# A nanobody against the strand and helix face of an acylphosphatase

A protein surface where β-strands lie beside a helix poses a mixed chemical problem. A binder has to fit against nonpolar side chains while compensating any polar groups that it takes away from water. The target here, an acylphosphatase from Roseivivax, presented such a surface, and the binder was a nanobody (VHH) of 114 residues. All structures and outcomes below were computed by a predictive model rather than measured, and real binding may differ.

Target sequence: MAEIAAKVTVRGKVQGVGYRAYVQEKAAGAHVRGWVRNAEDGSVEALLAGEALDIEKVVQEMRGGPSGAQVEDVQSAPASTDEARGCKDLVVRQ

Starting nanobody: QVQLVESGGGLVQAGGSLRLSCAASGSIFSGNYMGWYRQAPGKQRELVAAISKGGDKGYADSVKGRFTLSRDNAKNTVYLQMNSLKPEDTAVYYCNVLARDAYWGQGTQVTVSS

The predicted pose of the binder on its target:
Amino acid sequence: MAEIAAKVTVRGKVQGVGYRAYVQEKAAGAHVRGWVRNAEDGSVEALLAGEALDIEKVVQEMRGGPSGAQVEDVQSAPASTDEARGCKDLVVRQ
Amino acid sequence: QVQLVESGGGLVQAGGSLRLSCAASGSIFSGNYMGWYRQAPGKQRELVAAISKGGDKGYADSVKGRFTLSRDNAKNTVYLQMNSLKPEDTAVYYCNVLARDAYWGQGTQVTVSS
């Protein structure tokens, strides 16, 4: 199946708790590429590109988060794979 | 505005078959990849099957070989043929645009008795 992309926004106590590294770990295990960053509003934003079922696995892991996080909300929307251009794995961005 | 309508659910014995339908608005259908999701009581909603605009398909391991997706572009409709049904397939089934966690329909209940 062709690659798709999803933009995912995670809210709660999710910055400063190892969340971005957690997403990198789960994405690598699921063969999902893209980027993850801390947003100014306190959320974590990720762009996930890969096969639909692999992206779903990563999103499910993101609902739990690492042990230090308190995930209150996870939202996703379709995105263009062009937003992951140049990403060979899941990279941390500013 | 109603974007997606699921239908075709019902009560069926294990080993039986059902065909689910998802009627979508033309703008939703023509511009997007579509998926079927299911949610059993007390569980998270999960993607079980996906289809691209060009007809490429993907299935969760739990349904491979038993479920088949198809699309009818003239009717803006996606179908999920479910064969060899098992009690663990019991759930409310929803269709949606892939990666979209919004604008969910009412879904259609599938109940598989042993």
């Amino acid at each position: 199946m062709a690659e798709i992309a999803a933009k995912v926004t995670v809210r709660g106590k999710v910055q400063g708790v190892g969340y971005r590294a957690y997403v990198q770990e789960k994405a690598a295990g699921a063969h999902v590429r893209g980027w993850v960053r801390n947003a100014e509003d306190g959320s974590v934003e990720a762009l996930l590109a890969g096969e639909a079922l692999d992206i779903e696995k990563v999103v499910q892991e993101m609902r739990g988060g690492p042990s230090g996080a308190q995930v209150e909300d996870v939202q996703s929307a379709p995105a263009s794979t062009d937003e992951a251009r140049g990403c060979k794995d899941l990279v941390v961005r500013q | 505005q109603v974007q997606l309508v699921e239908s075709g659910g019902g009560l069926v014995q294990a080993g039986g078959s059902l065909r689910l339908s998802c009627a979508a608005s033309g703008s939703i259908f023509s511009g997007n990849y579509m998926g079927w999701y299911r949610q059993a009581p007390g569980k998270q909603r999960e993607l079980v099957a996906a289809i691209s605009k060009g007809g490429d398909k993907g299935y969760a391991d739990s349904v491979k070989g038993r479920f088949t997706l198809s699309r009818d572009n003239a009717k803006n409709t996606v179908y999920l043929q479910m064969n060899s049904l098992k009690p663990e397939d019991t759930a409310v089934y929803y269709c949606n645009v892939l990666a979209r966690d919004a604008y969910w329909g009412q879904g259609t209940q599938v109940t598989v008795s042993s």

Numbering runs sequentially along each chain and follows no antibody scheme. Residues belong to the nanobody unless marked as the target's.

In the starting model, the CDR3 loop lay along a target strand. Ala99 rested on target Ala6 and used its backbone to hydrogen-bond with target Ser76 and the backbone of target Ala77. Asp101 paired backbone to backbone with target Ser76 and formed a salt bridge with target Arg63, while Arg100 leaned on target Pro78. Leu98 and the CDR1 residue Tyr33 covered target Ile4. Framework Leu47 met the target helix at Ala52, Leu53 and Glu56, and Ala50 of CDR2 sat against target Met1.

Each variant was made from, and compared with, the best design up to that point, called the working design.

## CDR2 at the target's N-terminus and CDR3 along the strand

Asp56→Trp was predicted to be strongly deleterious. The aspartate, in CDR2, had only grazed target Met1 and Ala2, and with tryptophan the model could no longer place the nanobody reliably. The large indole may have been hard to accommodate beside the target's N-terminus, but there was no dependable structure to confirm this. The starting sequence remained the working design.

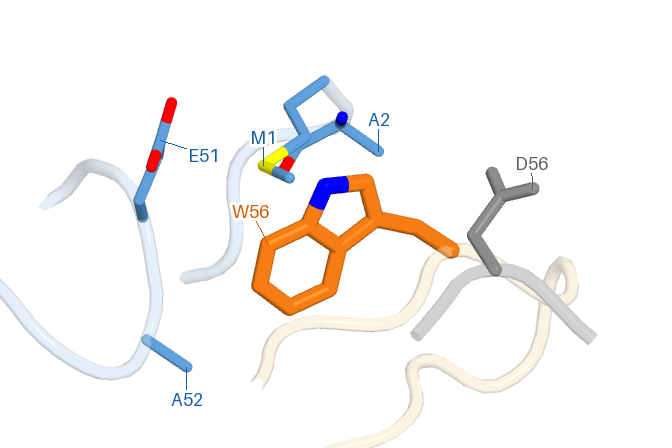
Asp56→Trp near target Met1, Ala2, Glu51 and Ala52, with the old side chain in gray, the new one in orange and the target's residues in blue. Dashes in these pictures mark polar contacts in a single prediction; the text follows the consensus of the predictions, so the two can differ.

Ala99→Met and Arg100→Ser, made together in CDR3, came out ahead in the prediction. Where alanine had packed only against target Ala6, methionine reached across the target's Ile4, Ala6, Ala52 and Ile55, and the backbone hydrogen bonds to target Ser76 and Ala77 survived. Ser100 lay against target Pro78 as arginine had. Nearby, Leu98 gained contact with target Ala52, and the Asp101 side chain formed hydrogen bonds to the side chain and backbone of target Ser76.

A flexible, nonpolar side chain filling the space between strand and helix was a plausible source of the gain, although neither mutation was tested alone. Both were carried into the working design.

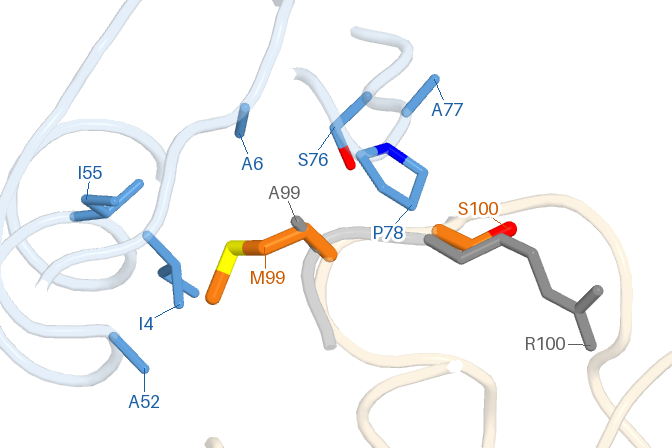
Ala99→Met and Arg100→Ser with target Ile4, Ala6, Ala52, Ile55, Ser76, Ala77 and Pro78.

Asp101→Phe was expected to reduce affinity sharply. The ring settled against target Val59 and Ser76, but all the hydrogen bonding between position 101 and that serine disappeared, including the backbone pairing. Ser100 also left target Pro78, while framework Gln44 gained contact with target Gln60. The bulky ring probably pushed the loop out of register with the strand, at a cost that the new packing did not repay.

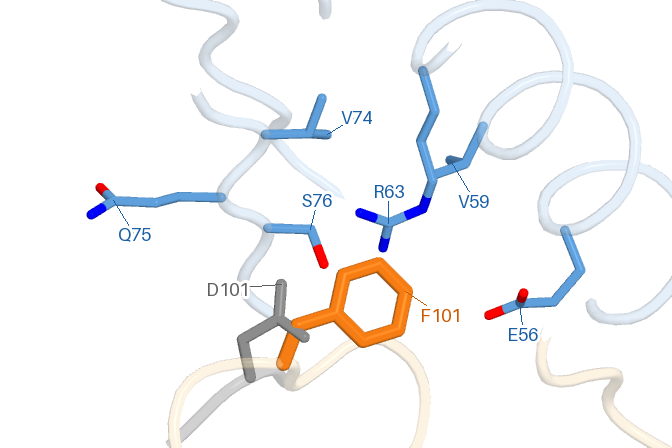
Asp101→Phe among target Glu56, Val59, Arg63, Val74, Gln75 and Ser76.

With Leu98→Thr, the complex was predicted to be greatly destabilized. Leucine had covered target Ile4 and Ala52, and the threonine variant yielded no trustworthy binding arrangement. Threonine is shorter, branches next to the backbone and carries a hydroxyl, so it was likely a poor match for this nonpolar patch. Leucine stayed.

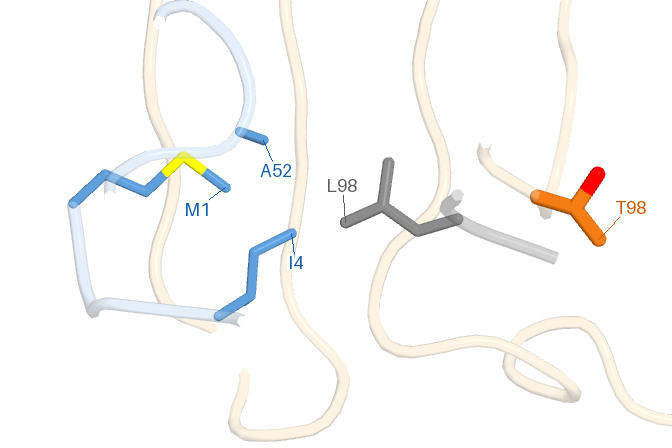
Leu98→Thr beside target Met1, Ile4 and Ala52.

## The CDR2 rim and the middle of CDR3

Lys57→Phe, in CDR2, came out behind in the prediction. Lysine had just brushed target Met1, and phenylalanine found no consistent contact with the target. Elsewhere, Tyr33 lost contact with target Met1 and Leu98 with target Ala52, while Tyr37 gained a hydrogen bond to target Glu56 and Gln44 moved against target Gln60. This pattern suggested an indirect effect on how the nanobody was seated, and the mutation was dropped.

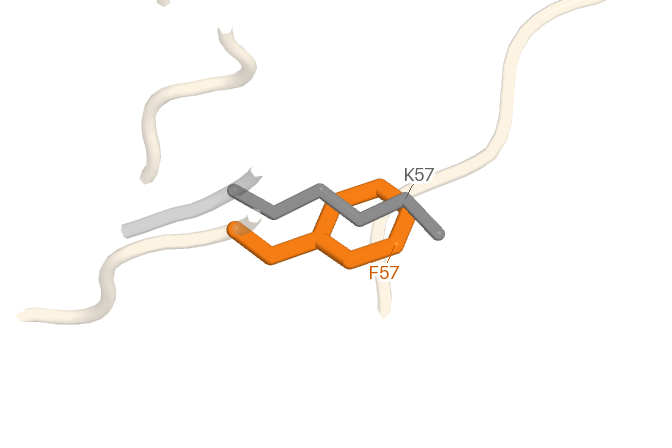
Lys57→Phe, with no target residue close enough to be drawn.

The pair Asp56→Ala and Met99→Ile was expected to hurt badly. In the working design, Asp56 rested on target Met1 and Met99 spanned the target's Ile4, Ala6, Ala52 and Ile55, whereas the variant could not be positioned with confidence. Isoleucine is nonpolar too, but its shorter, β-branched shape may have lacked methionine's reach. The loss of Asp56 could also have been responsible, and the two effects could not be separated.

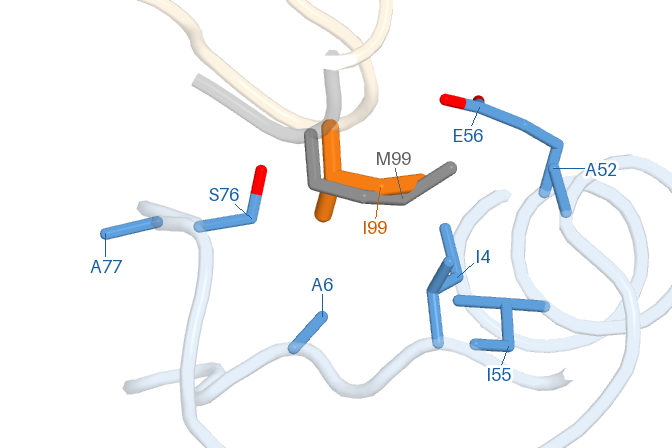
Met99→Ile with target Ile4, Ala6, Ala52, Ile55, Glu56, Ser76 and Ala77.

Lys57→Met was predicted to be neutral. Like lysine, methionine made only glancing contact with target Met1. A hydrogen bond from the backbone of framework Arg45 to target Gln60 was lost without evident cost. Since an uncharged chain of similar length did about as well, the positive charge at position 57 seemed unimportant. The working design was left as it was.

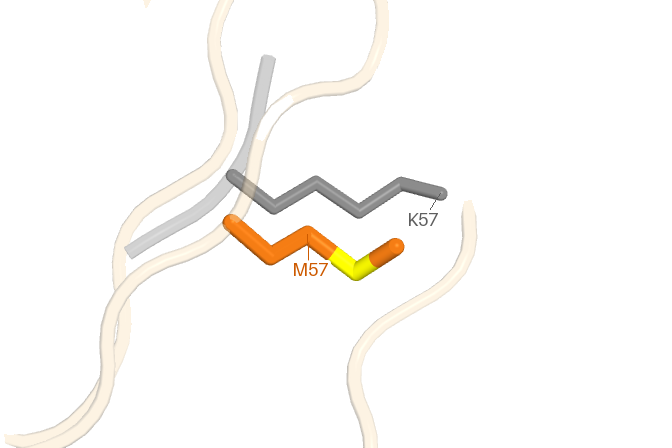
Lys57→Met, with no target residue within drawing distance.

For Asp101→Gly, the predicted effect was deleterious. Glycine preserved the backbone pairing with target Ser76 but could not replace the hydrogen bonds made by the aspartate side chain. Leu98 also slipped off target Ala52, and Ser100 off target Pro78. Backbone pairing alone appeared insufficient, and glycine's flexibility may have loosened the loop as well.

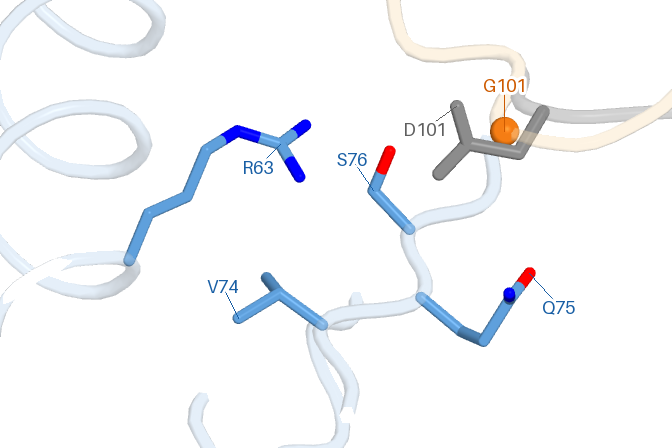
Asp101→Gly near target Arg63, Val74, Gln75 and Ser76.

Lys57→Thr was expected to enhance affinity. The contacts did not explain why, since threonine skimmed target Met1 just as lysine had and nothing changed elsewhere. Threonine favors extended backbone conformations and might have steadied this part of CDR2, though that was conjecture. Thr57 joined Met99 and Ser100 in the working design.

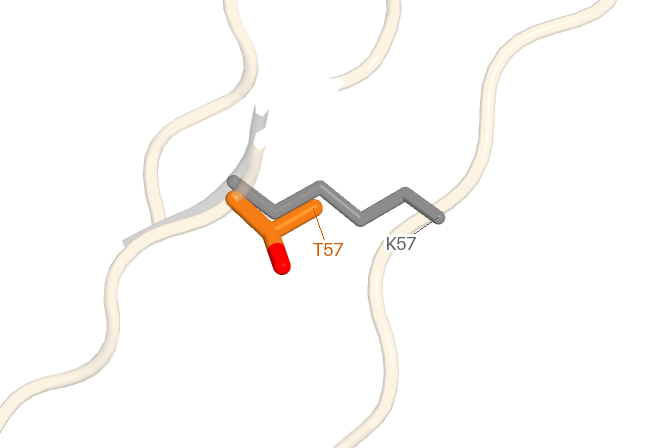
Lys57→Thr, shown without target residues because none lies near enough.

## CDR3 between the target's strands and helix

Asp101→Arg came out far behind in the prediction. Arginine lay against target Gln75 but gave up all the hydrogen bonds to target Ser76, and a new contact between Met99 and target Pro78 did not make up for them. As with phenylalanine, a large side chain seemed incompatible with the backbone pairing. A positive charge in the neighborhood of target Arg63 may have added to the penalty.

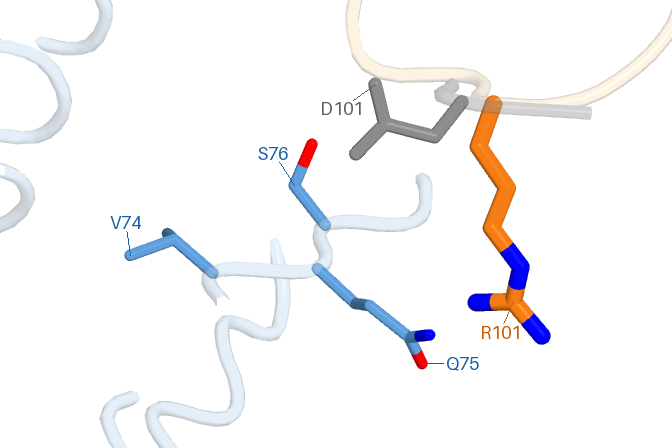
Asp101→Arg alongside target Val74, Gln75 and Ser76.

Together, Met99→Lys and Ser100→Asp were predicted to destabilize the complex severely. Methionine had occupied the nonpolar space between the target's strand and helix, and serine had touched target Pro78. With charges at both positions, no reliable complex emerged. The cost of stripping water from charged groups against a nonpolar surface was a likely cause, although this variant did not show which mutation mattered more.

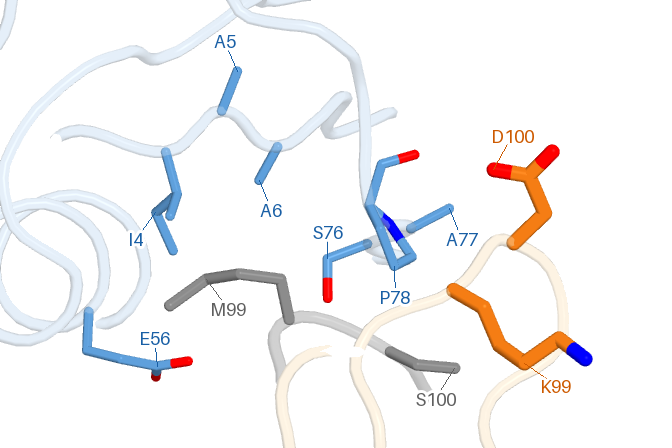
Met99→Lys and Ser100→Asp laid onto the earlier design's pose, with target Ile4, Ala5, Ala6, Glu56, Ser76, Ala77 and Pro78.

Asp101→Gly, now in the design carrying Thr57, was expected to hurt greatly. Again only the backbone pairing with target Ser76 remained at this position, and Ser100 lost its hold on target Pro78. This time Asp56 also parted from target Met1. The penalty was larger than before for no clear reason, but both backgrounds pointed to a role for the side chain at 101.

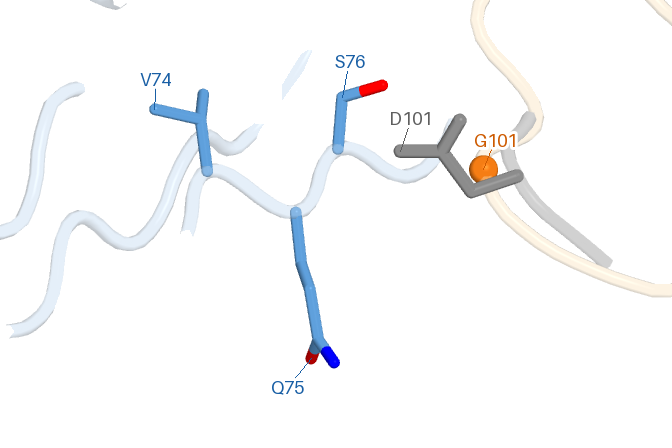
Asp101→Gly next to target Val74, Gln75 and Ser76.

A variant combining Ile51→Val in CDR2 with Leu98→Val in CDR3 was predicted to be deleterious. Position 51 stayed in marginal contact with target Met1. Val98, however, only grazed the target's Ile4, Ala52 and Pro78, where leucine had fitted against the first two. Met99 also lost target Ile4 and Ala52, and Asp56 lost target Met1. The shorter side chain at 98 was the likelier cause, in keeping with the threonine result, though a contribution from Val51 could not be excluded.

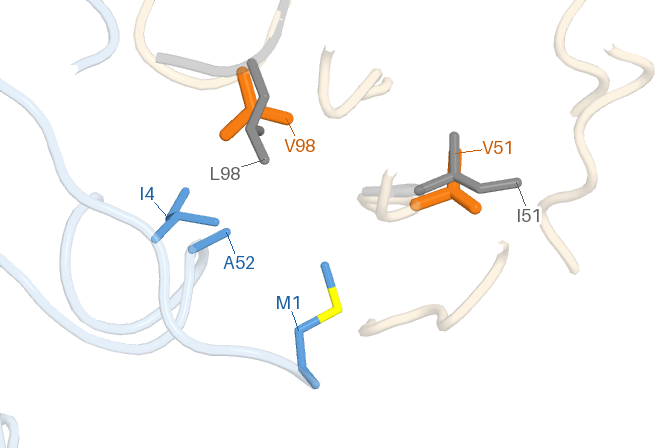
Leu98→Val and Ile51→Val with target Met1, Ile4 and Ala52.

On its own, Met99→Lys was expected to cause a large loss of affinity. Methionine's packing and backbone hydrogen bonds gave way to a model with no dependable placement of the nanobody. Lysine is similarly long and flexible, which implicated its charged tip, presumably a poor partner for target Ile4, Ala6 and Ile55. This mutation was thus enough to disrupt the predicted complex without Asp100.

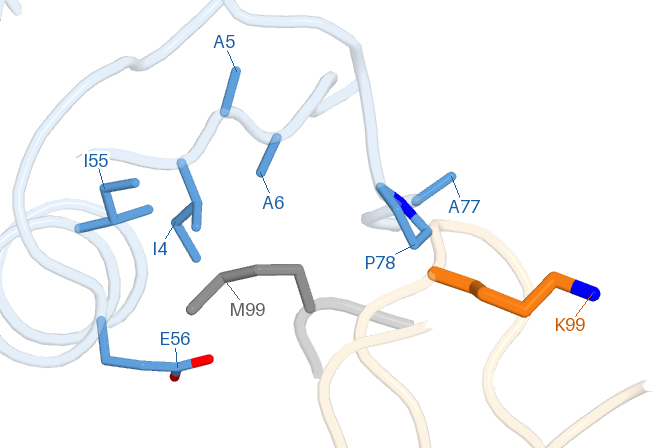
Met99→Lys laid onto the earlier design's pose, among target Ile4, Ala5, Ala6, Ile55, Glu56, Ala77 and Pro78.

Asp101→Thr was predicted to be beneficial. Threonine kept the backbone pairing with target Ser76 and a side-chain hydrogen bond to that residue's backbone. It gave up the bond to the serine's side chain and added packing against target Gln75. Ser52 of CDR2 gained contact with target Met1, while Ser100 left target Pro78, so that contact appeared dispensable.

Threonine seemed to combine a size small enough to preserve the pairing, a hydroxyl for hydrogen bonding and a methyl group for packing. Thr101 was carried into the working design.

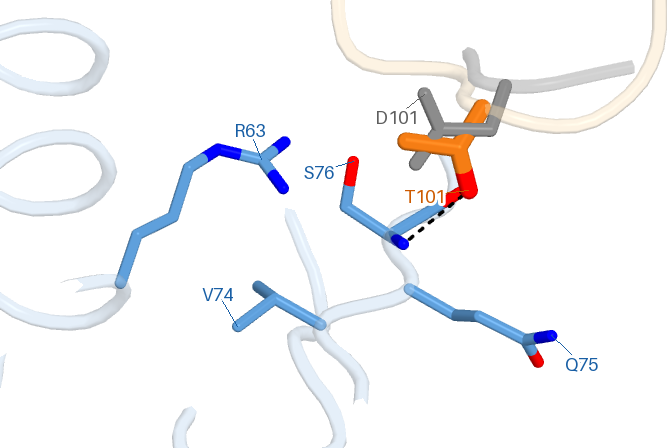
Asp101→Thr with target Arg63, Val74, Gln75 and Ser76.

Met99→Lys with Ala102→Ser fell far behind in the prediction. Met99 had by then extended its packing to target Glu56, whereas Ala102 had no lasting contact with the target. The variant could not be placed reliably, like the others with lysine at 99. That charge was the probable cause, and Ser102 did not rescue it.

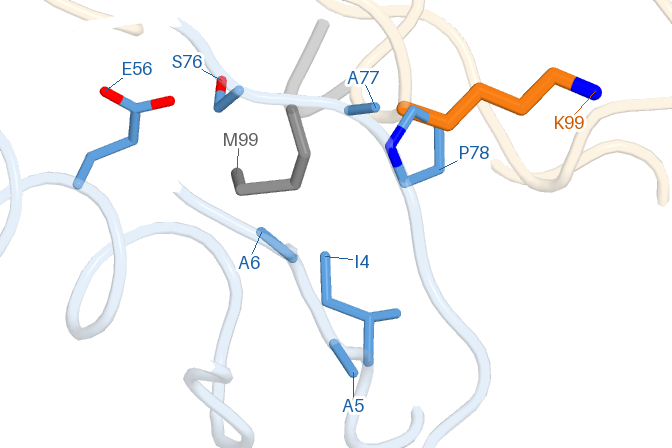
Met99→Lys laid onto the earlier design's pose, near target Ile4, Ala5, Ala6, Glu56, Ser76, Ala77 and Pro78.

## CDR2 beside the target helix

Gly58→Phe was predicted to destabilize the complex greatly. Glycine had scarcely reached target Met1, and the new ring packed against both target Met1 and Leu53. In exchange, Leu47 lost target Leu53, and Ala50 and Ser52 lost target Met1. The ring appeared to displace neighbors that already covered this surface, and glycine was retained.

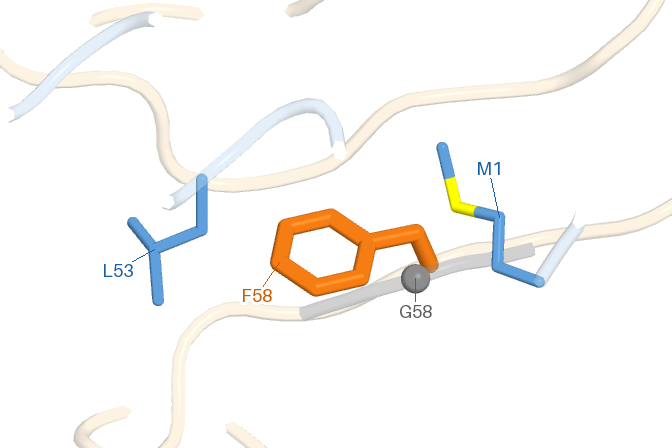
Gly58→Phe beside target Met1 and Leu53.

## The whole interface

The best design overall carried Lys57→Thr, Ala99→Met, Arg100→Ser and Asp101→Thr. It came out far ahead of the starting nanobody in the prediction, and its interface was modelled with confidence.

Final nanobody: QVQLVESGGGLVQAGGSLRLSCAASGSIFSGNYMGWYRQAPGKQRELVAAISKGGDTGYADSVKGRFTLSRDNAKNTVYLQMNSLKPEDTAVYYCNVLMSTAYWGQGTQVTVSS

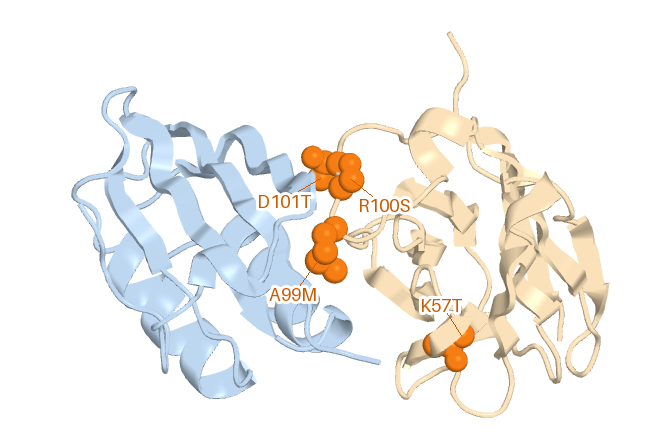
The final complex, with the target in pale blue, the nanobody in pale orange and the side chains that differ from the start as orange spheres.

The predictions favored a CDR3 that paired its backbone with target Ser76 and Ala77 while covering the adjacent nonpolar surface. Position 99 did best with methionine, long and uncharged, reaching the target's Ile4, Ala6, Ala52, Ile55 and Glu56. Position 98 did best with leucine over target Ile4 and Ala52. At 101, the preference was for a small hydrogen-bonding side chain, with threonine ahead of aspartate.

Around this core, Tyr33 covered target Ile4, Val97 met target Pro78, and framework Tyr37, Gln44 and Leu47 engaged the target helix, although none of these was varied. In CDR2, the compact Ala50, Ser52 and Asp56 surrounded target Met1, and threonine was preferred at 57 despite making little contact.

The predictions argued against lysine at 99, shorter β-branched residues at 98, glycine or bulky residues at 101, and aromatic rings at 56, 57 or 58. They favored added packing where it left the backbone pairing and the main nonpolar contacts intact.